# Reshaping a minibinder against a DinB family protein

The target was a DinB family protein from Croceimicrobium: MNRAEILDKLSAQHQDLMAYLSKLDDDQIHQQKEGKWSALQNMDHLLKSIQVVNPAVRKPGFLLRQAFGRPNREARSYEGLVQRYQERLQGAEAKAPKQYEAADSRQLNRQDVLKEYDQEVQRLLQYLGKVKEAKLDRTLLPHPLLGKLLMRELFYFMHYHTIHHWEAIKKSVA

The starting binder had 64 residues: MRELTEEDFERARELLKELYAATGVDYEKYINENLDADRNDQDGNITILDAARFYYLVLVPDEE

This is the structural model for those sequences.
Amino acid sequence: MNRAEILDKLSAQHQDLMAYLSKLDDDQIHQQKEGKWSALQNMDHLLKSIQVVNPAVRKPGFLLRQAFGRPNREARSYEGLVQRYQERLQGAEAKAPKQYEAADSRQLNRQDVLKEYDQEVQRLLQYLGKVKEAKLDRTLLPHPLLGKLLMRELFYFMHYHTIHHWEAIKKSVA
Amino acid sequence: MRELTEEDFERARELLKELYAATGVDYEKYINENLDADRNDQDGNITILDAARFYYLVLVPDEE
Repeated sequence: MNRAEILDKLSAQHQDLMAYLSKLDDDQIHQQKEGKWSALQNMDHLLKSIQVVNPAVRKPGFLLRQAFGRPNREARSYEGLVQRYQERLQGAEAKAPKQYEAADSRQLNRQDVLKEYDQEVQRLLQYLGKVKEAKLDRTLLPHPLLGKLLMRELFYFMHYHTIHHWEAIKKSVA
Repeated sequence: MRELTEEDFERARELLKELYAATGVDYEKYINENLDADRNDQDGNITILDAARFYYLVLVPDEE
């Protein structure tokens, strides 16, 4: 996918997710099944993830190359990145299964989390609307499960990561 | 980029702990069992040095 296609996918996804979340009442958004996050806990995680991504993608390309090197491969397809993430996450869960109990969802403020998330997504889309296509293929960013991603792959990850957690949200309220 | 300090590495470890906590993975167990001394390819695990550089470069504001 080129820059414009990625921007369109992320924008459309965000509108649909916010519409979905707006229909949840407070009991639904905080509902938790044993050992799983609530809808709002999933959104707080997405928020914290994008808060790290936004400053990272804005760094000058030469600084990113100085810190993390130059790509030695081409970007994966969107589908190839999704497959790799699913494999890495499953492998990591098998080797180091989570023993953490669910945090108290009711300590999160719904309005703050969703407003901040919306603001961060708008900031990401604004940058993606102006970033040079070449930067997407000439810079790397480290990811804790995926290794060093090309910036194009990082934007693919942002789209799928939202799908992954949105599926968890649907299960939490079903 | 300036020389990284022990404080930078400590902050990088806390960042990784937070990021892995969100994935359903026990950070300490996963890192200790997956330290990659010989995997420098870009598809392998990141190193603690990568995490420290990430913390310093993108999360610490520039001094000015």

The target's site combined a nonpolar patch (Val52, Ala56, Phe68), a loop running from Pro142 to Leu145, and a cluster of histidines (His45, His161, His164, His165). It was also rich in positive charge, including Lys59, Arg73, Arg76 and Lys148.

All structures and outcomes here were computed, with binding judged by a predicted interface score and never measured. Each variant was built on the best design so far, the incumbent, and compared with it.

## 1. L16Y + N40D

Binder Leu16, in helix 1, only grazed target Pro144, and loop residue Asn40 had no lasting partner. The pair was predicted to be beneficial and became the incumbent. Tyr16 made no stable contact, while the backbone of Asp40 hydrogen-bonded to target Asn72. Extra negative charge may have suited this basic site, but neither swap was tested alone.

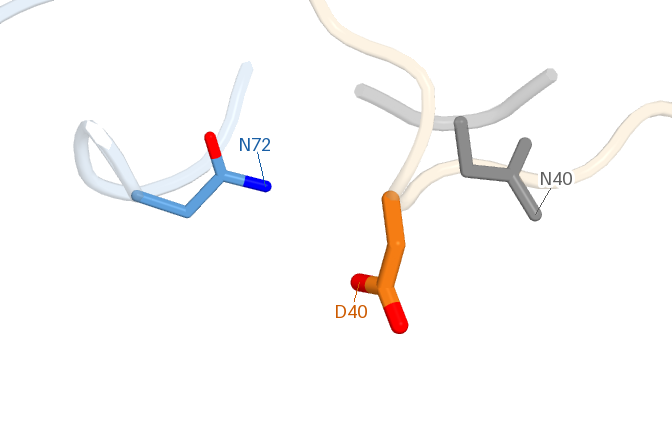
N40D by target Asn72, with the old binder overlaid on the new pose: old side chain gray, new orange, target blue. Dashes in these pictures mark polar contacts in a single prediction; the text counts only contacts that most of the models share.

## 2. A21D + Y30R + D43V + I46V

Binder Ala21 touched target Lys98, and Tyr30 lay against target Arg88, Ala92 and Leu145. In the binder's central loop, Asp43 formed salt bridges with target Arg73 and Arg76, and Ile46 met target Pro142 and Gly147. The variant was far inferior by the score and could not be placed reliably. Removing an acid and adding an arginine near target arginines probably hurt.

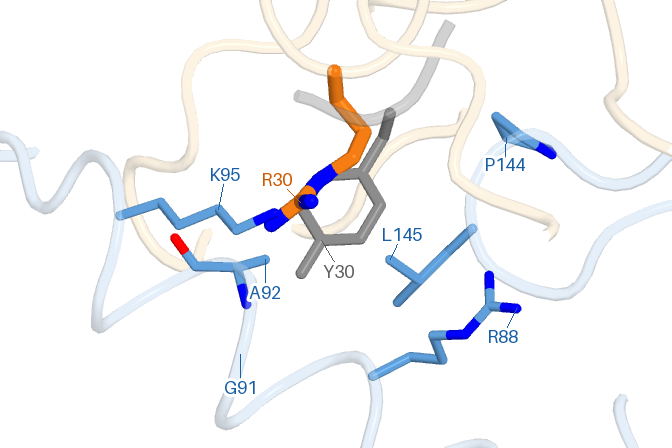
Y30R among target Arg88, Ala92 and Leu145.

## 3. A22Y + Q42S + D50M + R53I

Binder Ala22 touched target Glu101, and Gln42 hydrogen-bonded to the target backbone at Arg70 and Asn72. In helix 3, Asp50 paired with target Lys148, and Arg53 contacted target Ala67 and Phe68. These swaps were expected to reduce affinity sharply, and no trustworthy pose emerged. Serine may have been too short, and the nonpolar replacements could not supply the old polar bonds.

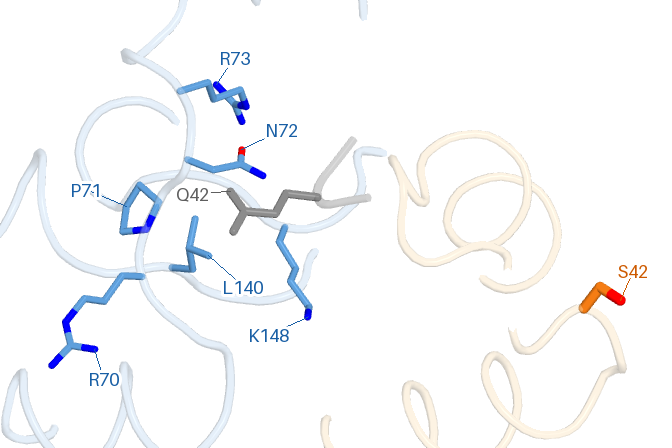
Q42S, overlaid on the earlier pose, near target Arg70, Asn72 and Lys148.

## 4. Y20M + A22G + T23E + V58A

In binder helix 1, Tyr20 hydrogen-bonded to target Pro144, Ala22 met target Glu101, and Thr23 brushed target His45. Binder Val58 rested on target Pro55 and Ala56. Superior by the score, this variant became the incumbent.

Glu23 now hydrogen-bonded to target His45, Tyr85, His161, His164 and His165. Met20 lay on target Pro144 and Leu145, the Gly22 backbone bonded to target Tyr100, and Ala58 still touched target Ala56. A carboxylate long enough to reach the histidines was the likeliest benefit, although the swaps were not separated.

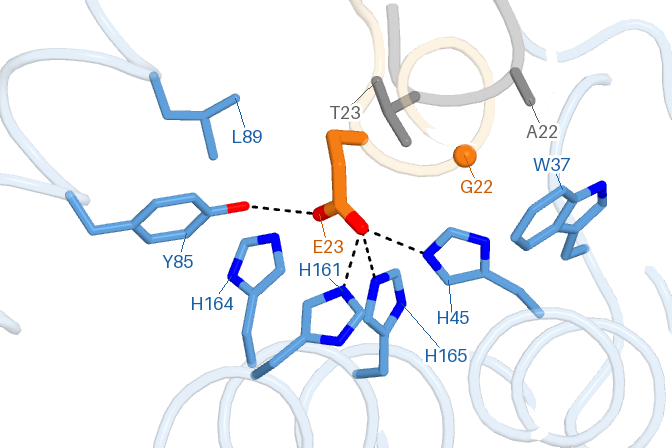
T23E + A22G with target Tyr85, His45, His161, His164 and His165.

## 5. L15V + M20Q + N34M + L57T

Binder Leu15 covered target Val52, Met20 covered target Pro144 and Leu145, and Leu57 sat against target Phe68. Binder Asn34 hydrogen-bonded to target Lys95. The set was predicted to be strongly deleterious, leaving the pose unresolved. Smaller or more polar side chains plausibly weakened several nonpolar contacts at once.

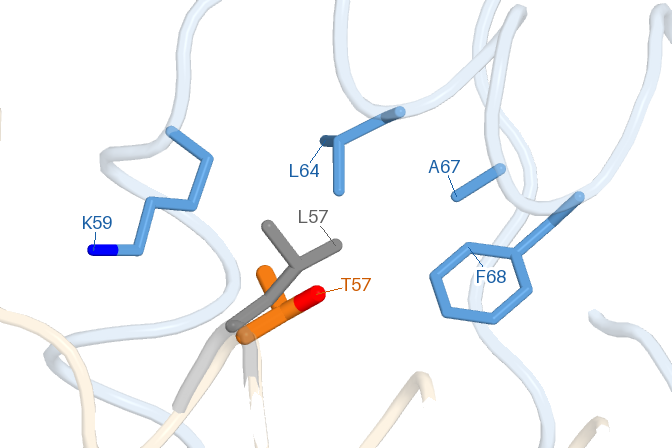
L57T near target Lys59, Leu64 and Phe68.

## 6. G24Y + V25F

In the loop after helix 1, binder Gly24 shared a backbone hydrogen bond with target Lys98, and Val25 touched target Ala92 and Glu93. The pair was expected to reduce affinity. The rings added contacts with target Lys36 and Leu89, but binder Glu23 lost its bonds to target His45 and His161. The extra bulk may have displaced it.

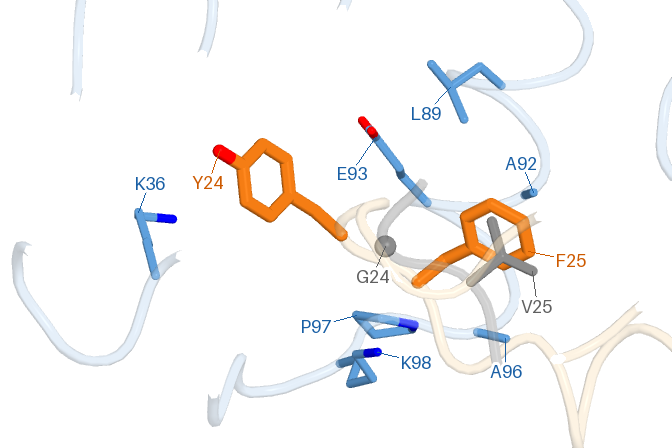
V25F + G24Y beside target Lys36, Leu89, Glu93 and Lys98.

## 7. L15Y + Y16S + V25T + F54W

Binder Leu15 and Phe54 shared the nonpolar patch at target Val52, Tyr16 touched target Pro144, and Val25 met target Ala92 and Glu93. By the score, the result was far inferior. Tyr15 kept its partner, but Ser16 lost contact, Thr25 left target Glu93, and Trp54 traded target Phe68 for Val53. These modest changes did not clearly explain so large a drop.

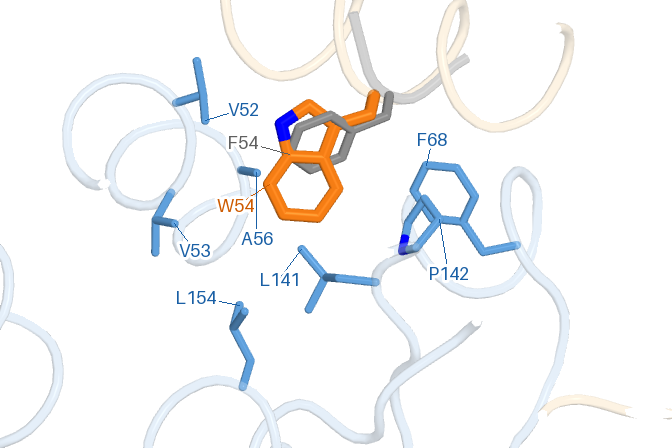
F54W with target Val52, Val53, Phe68 and Pro142.

## 8. M20V + D26E + Y27L + N45D

Binder Met20 and Tyr27 leaned on target Pro144, Asp26 contacted target Ala96 and Lys98, and Asn45 hydrogen-bonded to target Arg88. The combination was predicted to be neutral, so the incumbent stayed. Val20 kept the same partners, Glu26 disengaged and Leu27 nearly did. A new salt bridge from Asp45 to target Arg88 perhaps offset the losses.

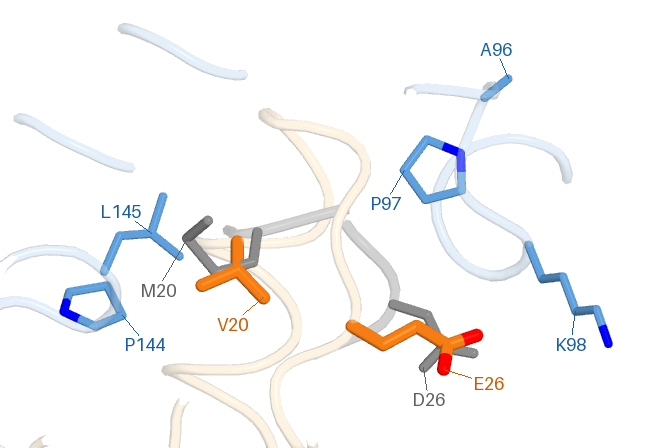
M20V + D26E near target Ala96, Lys98, Pro144 and Leu145.

## 9. L19K + G22E + E23D + A58V

Binder Leu19 touched target Lys48 and Ser49, Gly22 bonded to target Tyr100, Glu23 engaged the histidines, and Ala58 met target Ala56. This variant was inferior by the score. The binder shifted, and although Val58 regained target Pro55, the other three new residues found no steady partners. Aspartate's shorter reach, or repulsion between Lys19 and target Lys48, could have contributed.

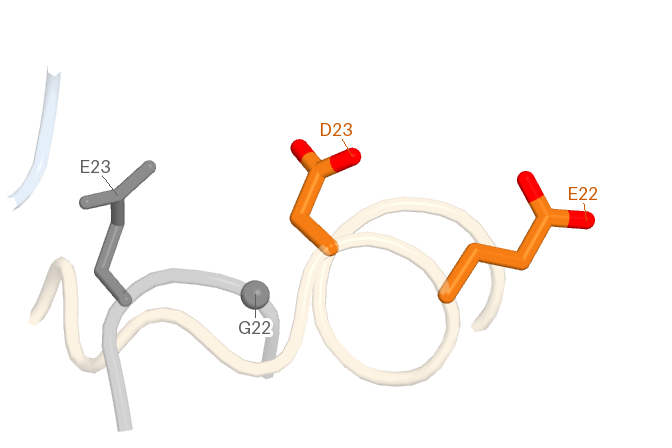
E23D + G22E, with the old binder overlaid on the new pose and no target residue near enough to draw.

## 10. Y16W + E23R

Binder Tyr16 rested on target Pro144, and Glu23 bonded to target Tyr85 and the histidines. The swaps were predicted to be deleterious. Trp16 spread across target Pro142, His143 and Pro144, while Arg23 kept hydrogen bonds only to target Tyr85 and His161. The cluster seemed to prefer an acid to a bulky base.

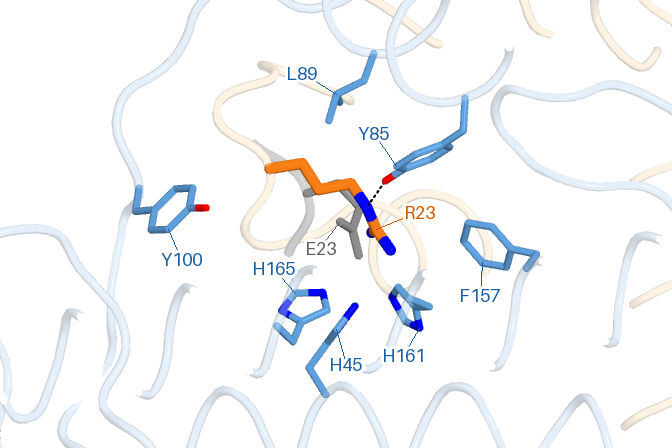
E23R among target His45, Tyr85, Leu89 and His161.

## 11. L19F + R39K + Q42E + F54R

Binder Leu19 touched target Lys48 and Ser49, Arg39 sat near the like-charged target Lys148, Gln42 bonded to the target backbone, and Phe54 covered the nonpolar patch. A large loss of affinity was predicted, with no dependable pose. Arg54 would have put charge on a nonpolar surface, and Glu42 lacked glutamine's hydrogen-bond donor. Either could have mattered.

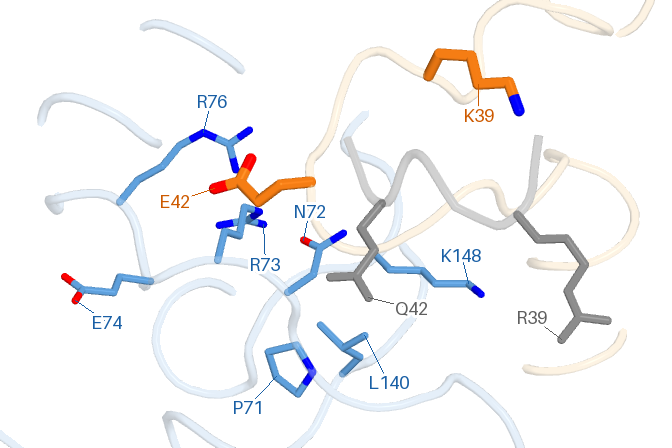
Q42E + R39K, overlaid on the earlier pose, near target Asn72, Arg73 and Lys148.

## 12. D50H + D62W

Binder Asp50 and Asp62 formed salt bridges with target Lys148 and Lys59, respectively. Replacing them was expected to reduce affinity. His50 merely rested against target Lys148, and Trp62 lay on target Pro60 and Leu63. The new packing apparently did not repay the lost charge pairs.

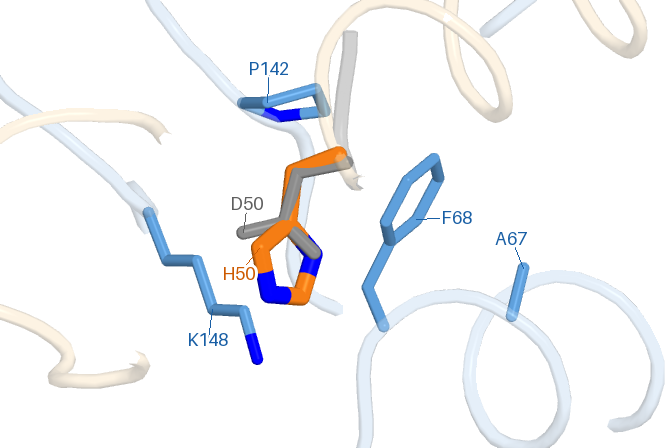
D50H beside target Phe68, Pro142 and Lys148.

## 13. R11K + Y16L + Y55L + L59E

Binder Arg11 and Tyr55 had no lasting target partners, Tyr16 touched target Pro144, and Leu59 touched target Val52. The set was expected to enhance affinity and became the incumbent. Of the new residues, only the restored Leu16 made steady contact, again with Pro144. Elsewhere, binder Tyr27 and Val60 gained hydrogen bonds to target Pro144 and Lys59, respectively. The benefit may have been indirect, since contacts at the swapped positions did not explain it.

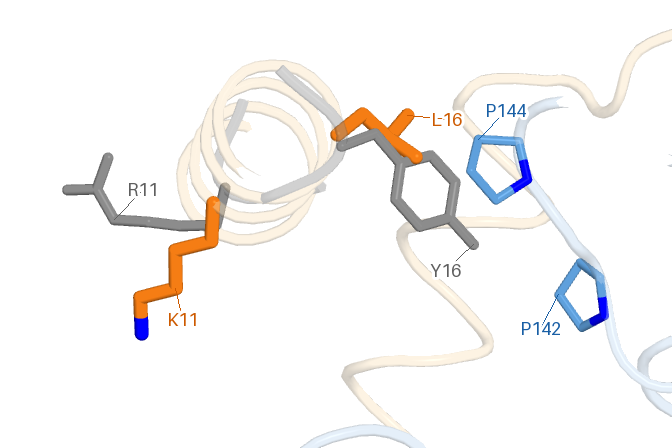
Y16L + R11K with target Pro142 and Pro144.

## 14. E23S + Y30D

Binder Glu23 bonded to target His45, Tyr85, His161 and His165, while Tyr30, in helix 2, contacted target Arg88, Ala92 and Leu145. The pair was predicted to be highly deleterious. Ser23 only skimmed target Ala92 and Lys98, and Asp30 had no stable partner. Both were probably too short for the old contacts.

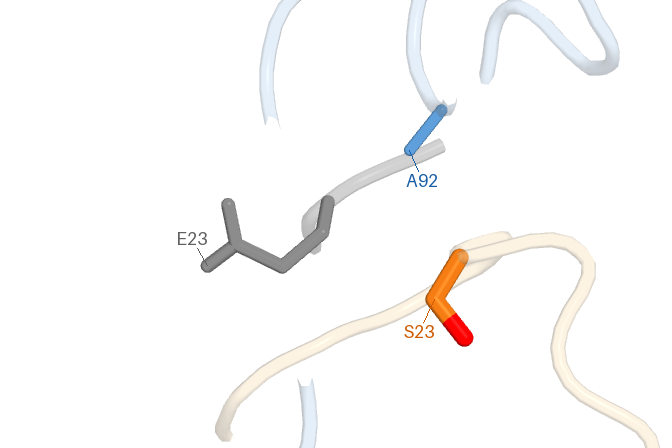
E23S near target Ala92, with the old binder overlaid on the new pose.

## 15. K29I + E33L + D62S + E63K

Binder Lys29 touched target Ala96, and Glu33 grazed target Lys95. In the binder's tail, Asp62 and Glu63 paired with target Lys59 and Lys135, respectively. The variant came out far inferior by the score. Ile29 lay on target Ala92 and Ala96, but the other three made no steady contact, suggesting that the acidic tail had been a useful anchor.

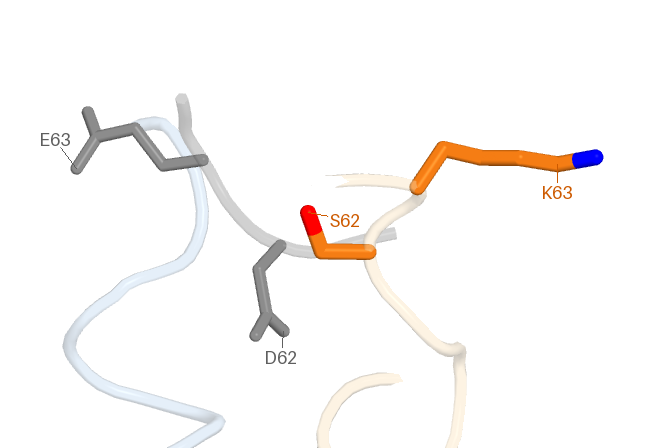
E63K + D62S, with the old binder overlaid on the new pose and no target residue within drawing range.

## 16. G24E + D43T

Binder Gly24 bonded to the backbone of target Lys98, and Asp43 bridged target Arg73 and Arg76. These swaps were expected to reduce affinity greatly. Glu24 kept the backbone bond and gained a salt bridge with target Lys36, whereas Thr43 lost both arginine bridges. That loss was the likelier cause, though replacing a loop glycine may also have been costly.

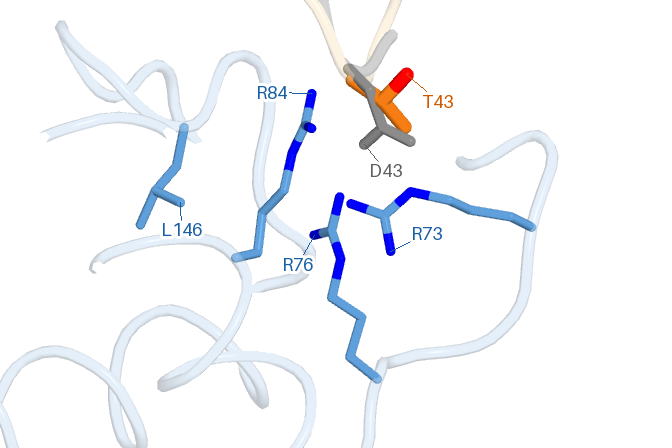
D43T with target Arg73, Arg76 and Arg84.

## The final design and what the target wants

Variant 13 was the best overall, far superior to the start by the score: MRELTEEDFEKARELLKELMAGEGVDYEKYINENLDADRDDQDGNITILDAARFLYLAEVPDEE

It carried R11K + Y20M + A22G + T23E + N40D + Y55L + V58A + L59E.

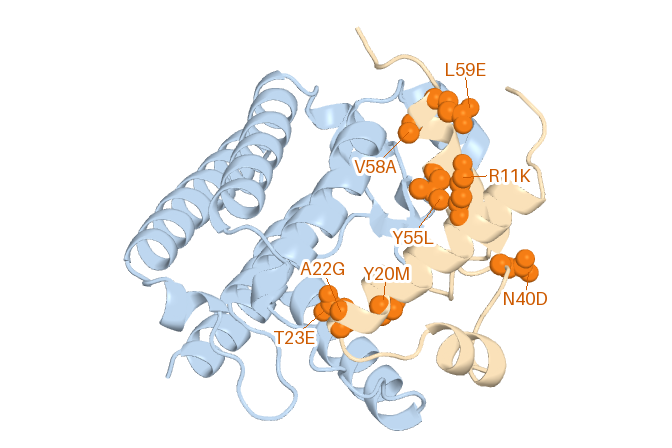
The final complex, with the target pale blue, the binder pale orange and side chains changed from the start as orange spheres.

The predictions favored well-placed acids on the binder: Glu23 at the target's histidines, Asp43 at target Arg73 and Arg76, and Asp50, Asp62 and Glu63 facing target lysines. They also favored nonpolar cover, with binder Leu15, Phe54 and Leu57 on the patch around target Val52 and Phe68, and binder Leu16, Met20, Tyr30 and Ile46 along the target's Pro142 to Leu145 stretch. Binder Gln42 supplied an amide for bonding to the target backbone.

Because swaps always came in groups, these roles remained inferences. The predictions argued against shortening or reversing the charge of binder Glu23, crowding positions 24 and 25 with rings, making the nonpolar contacts polar, and trading salt bridges for packing.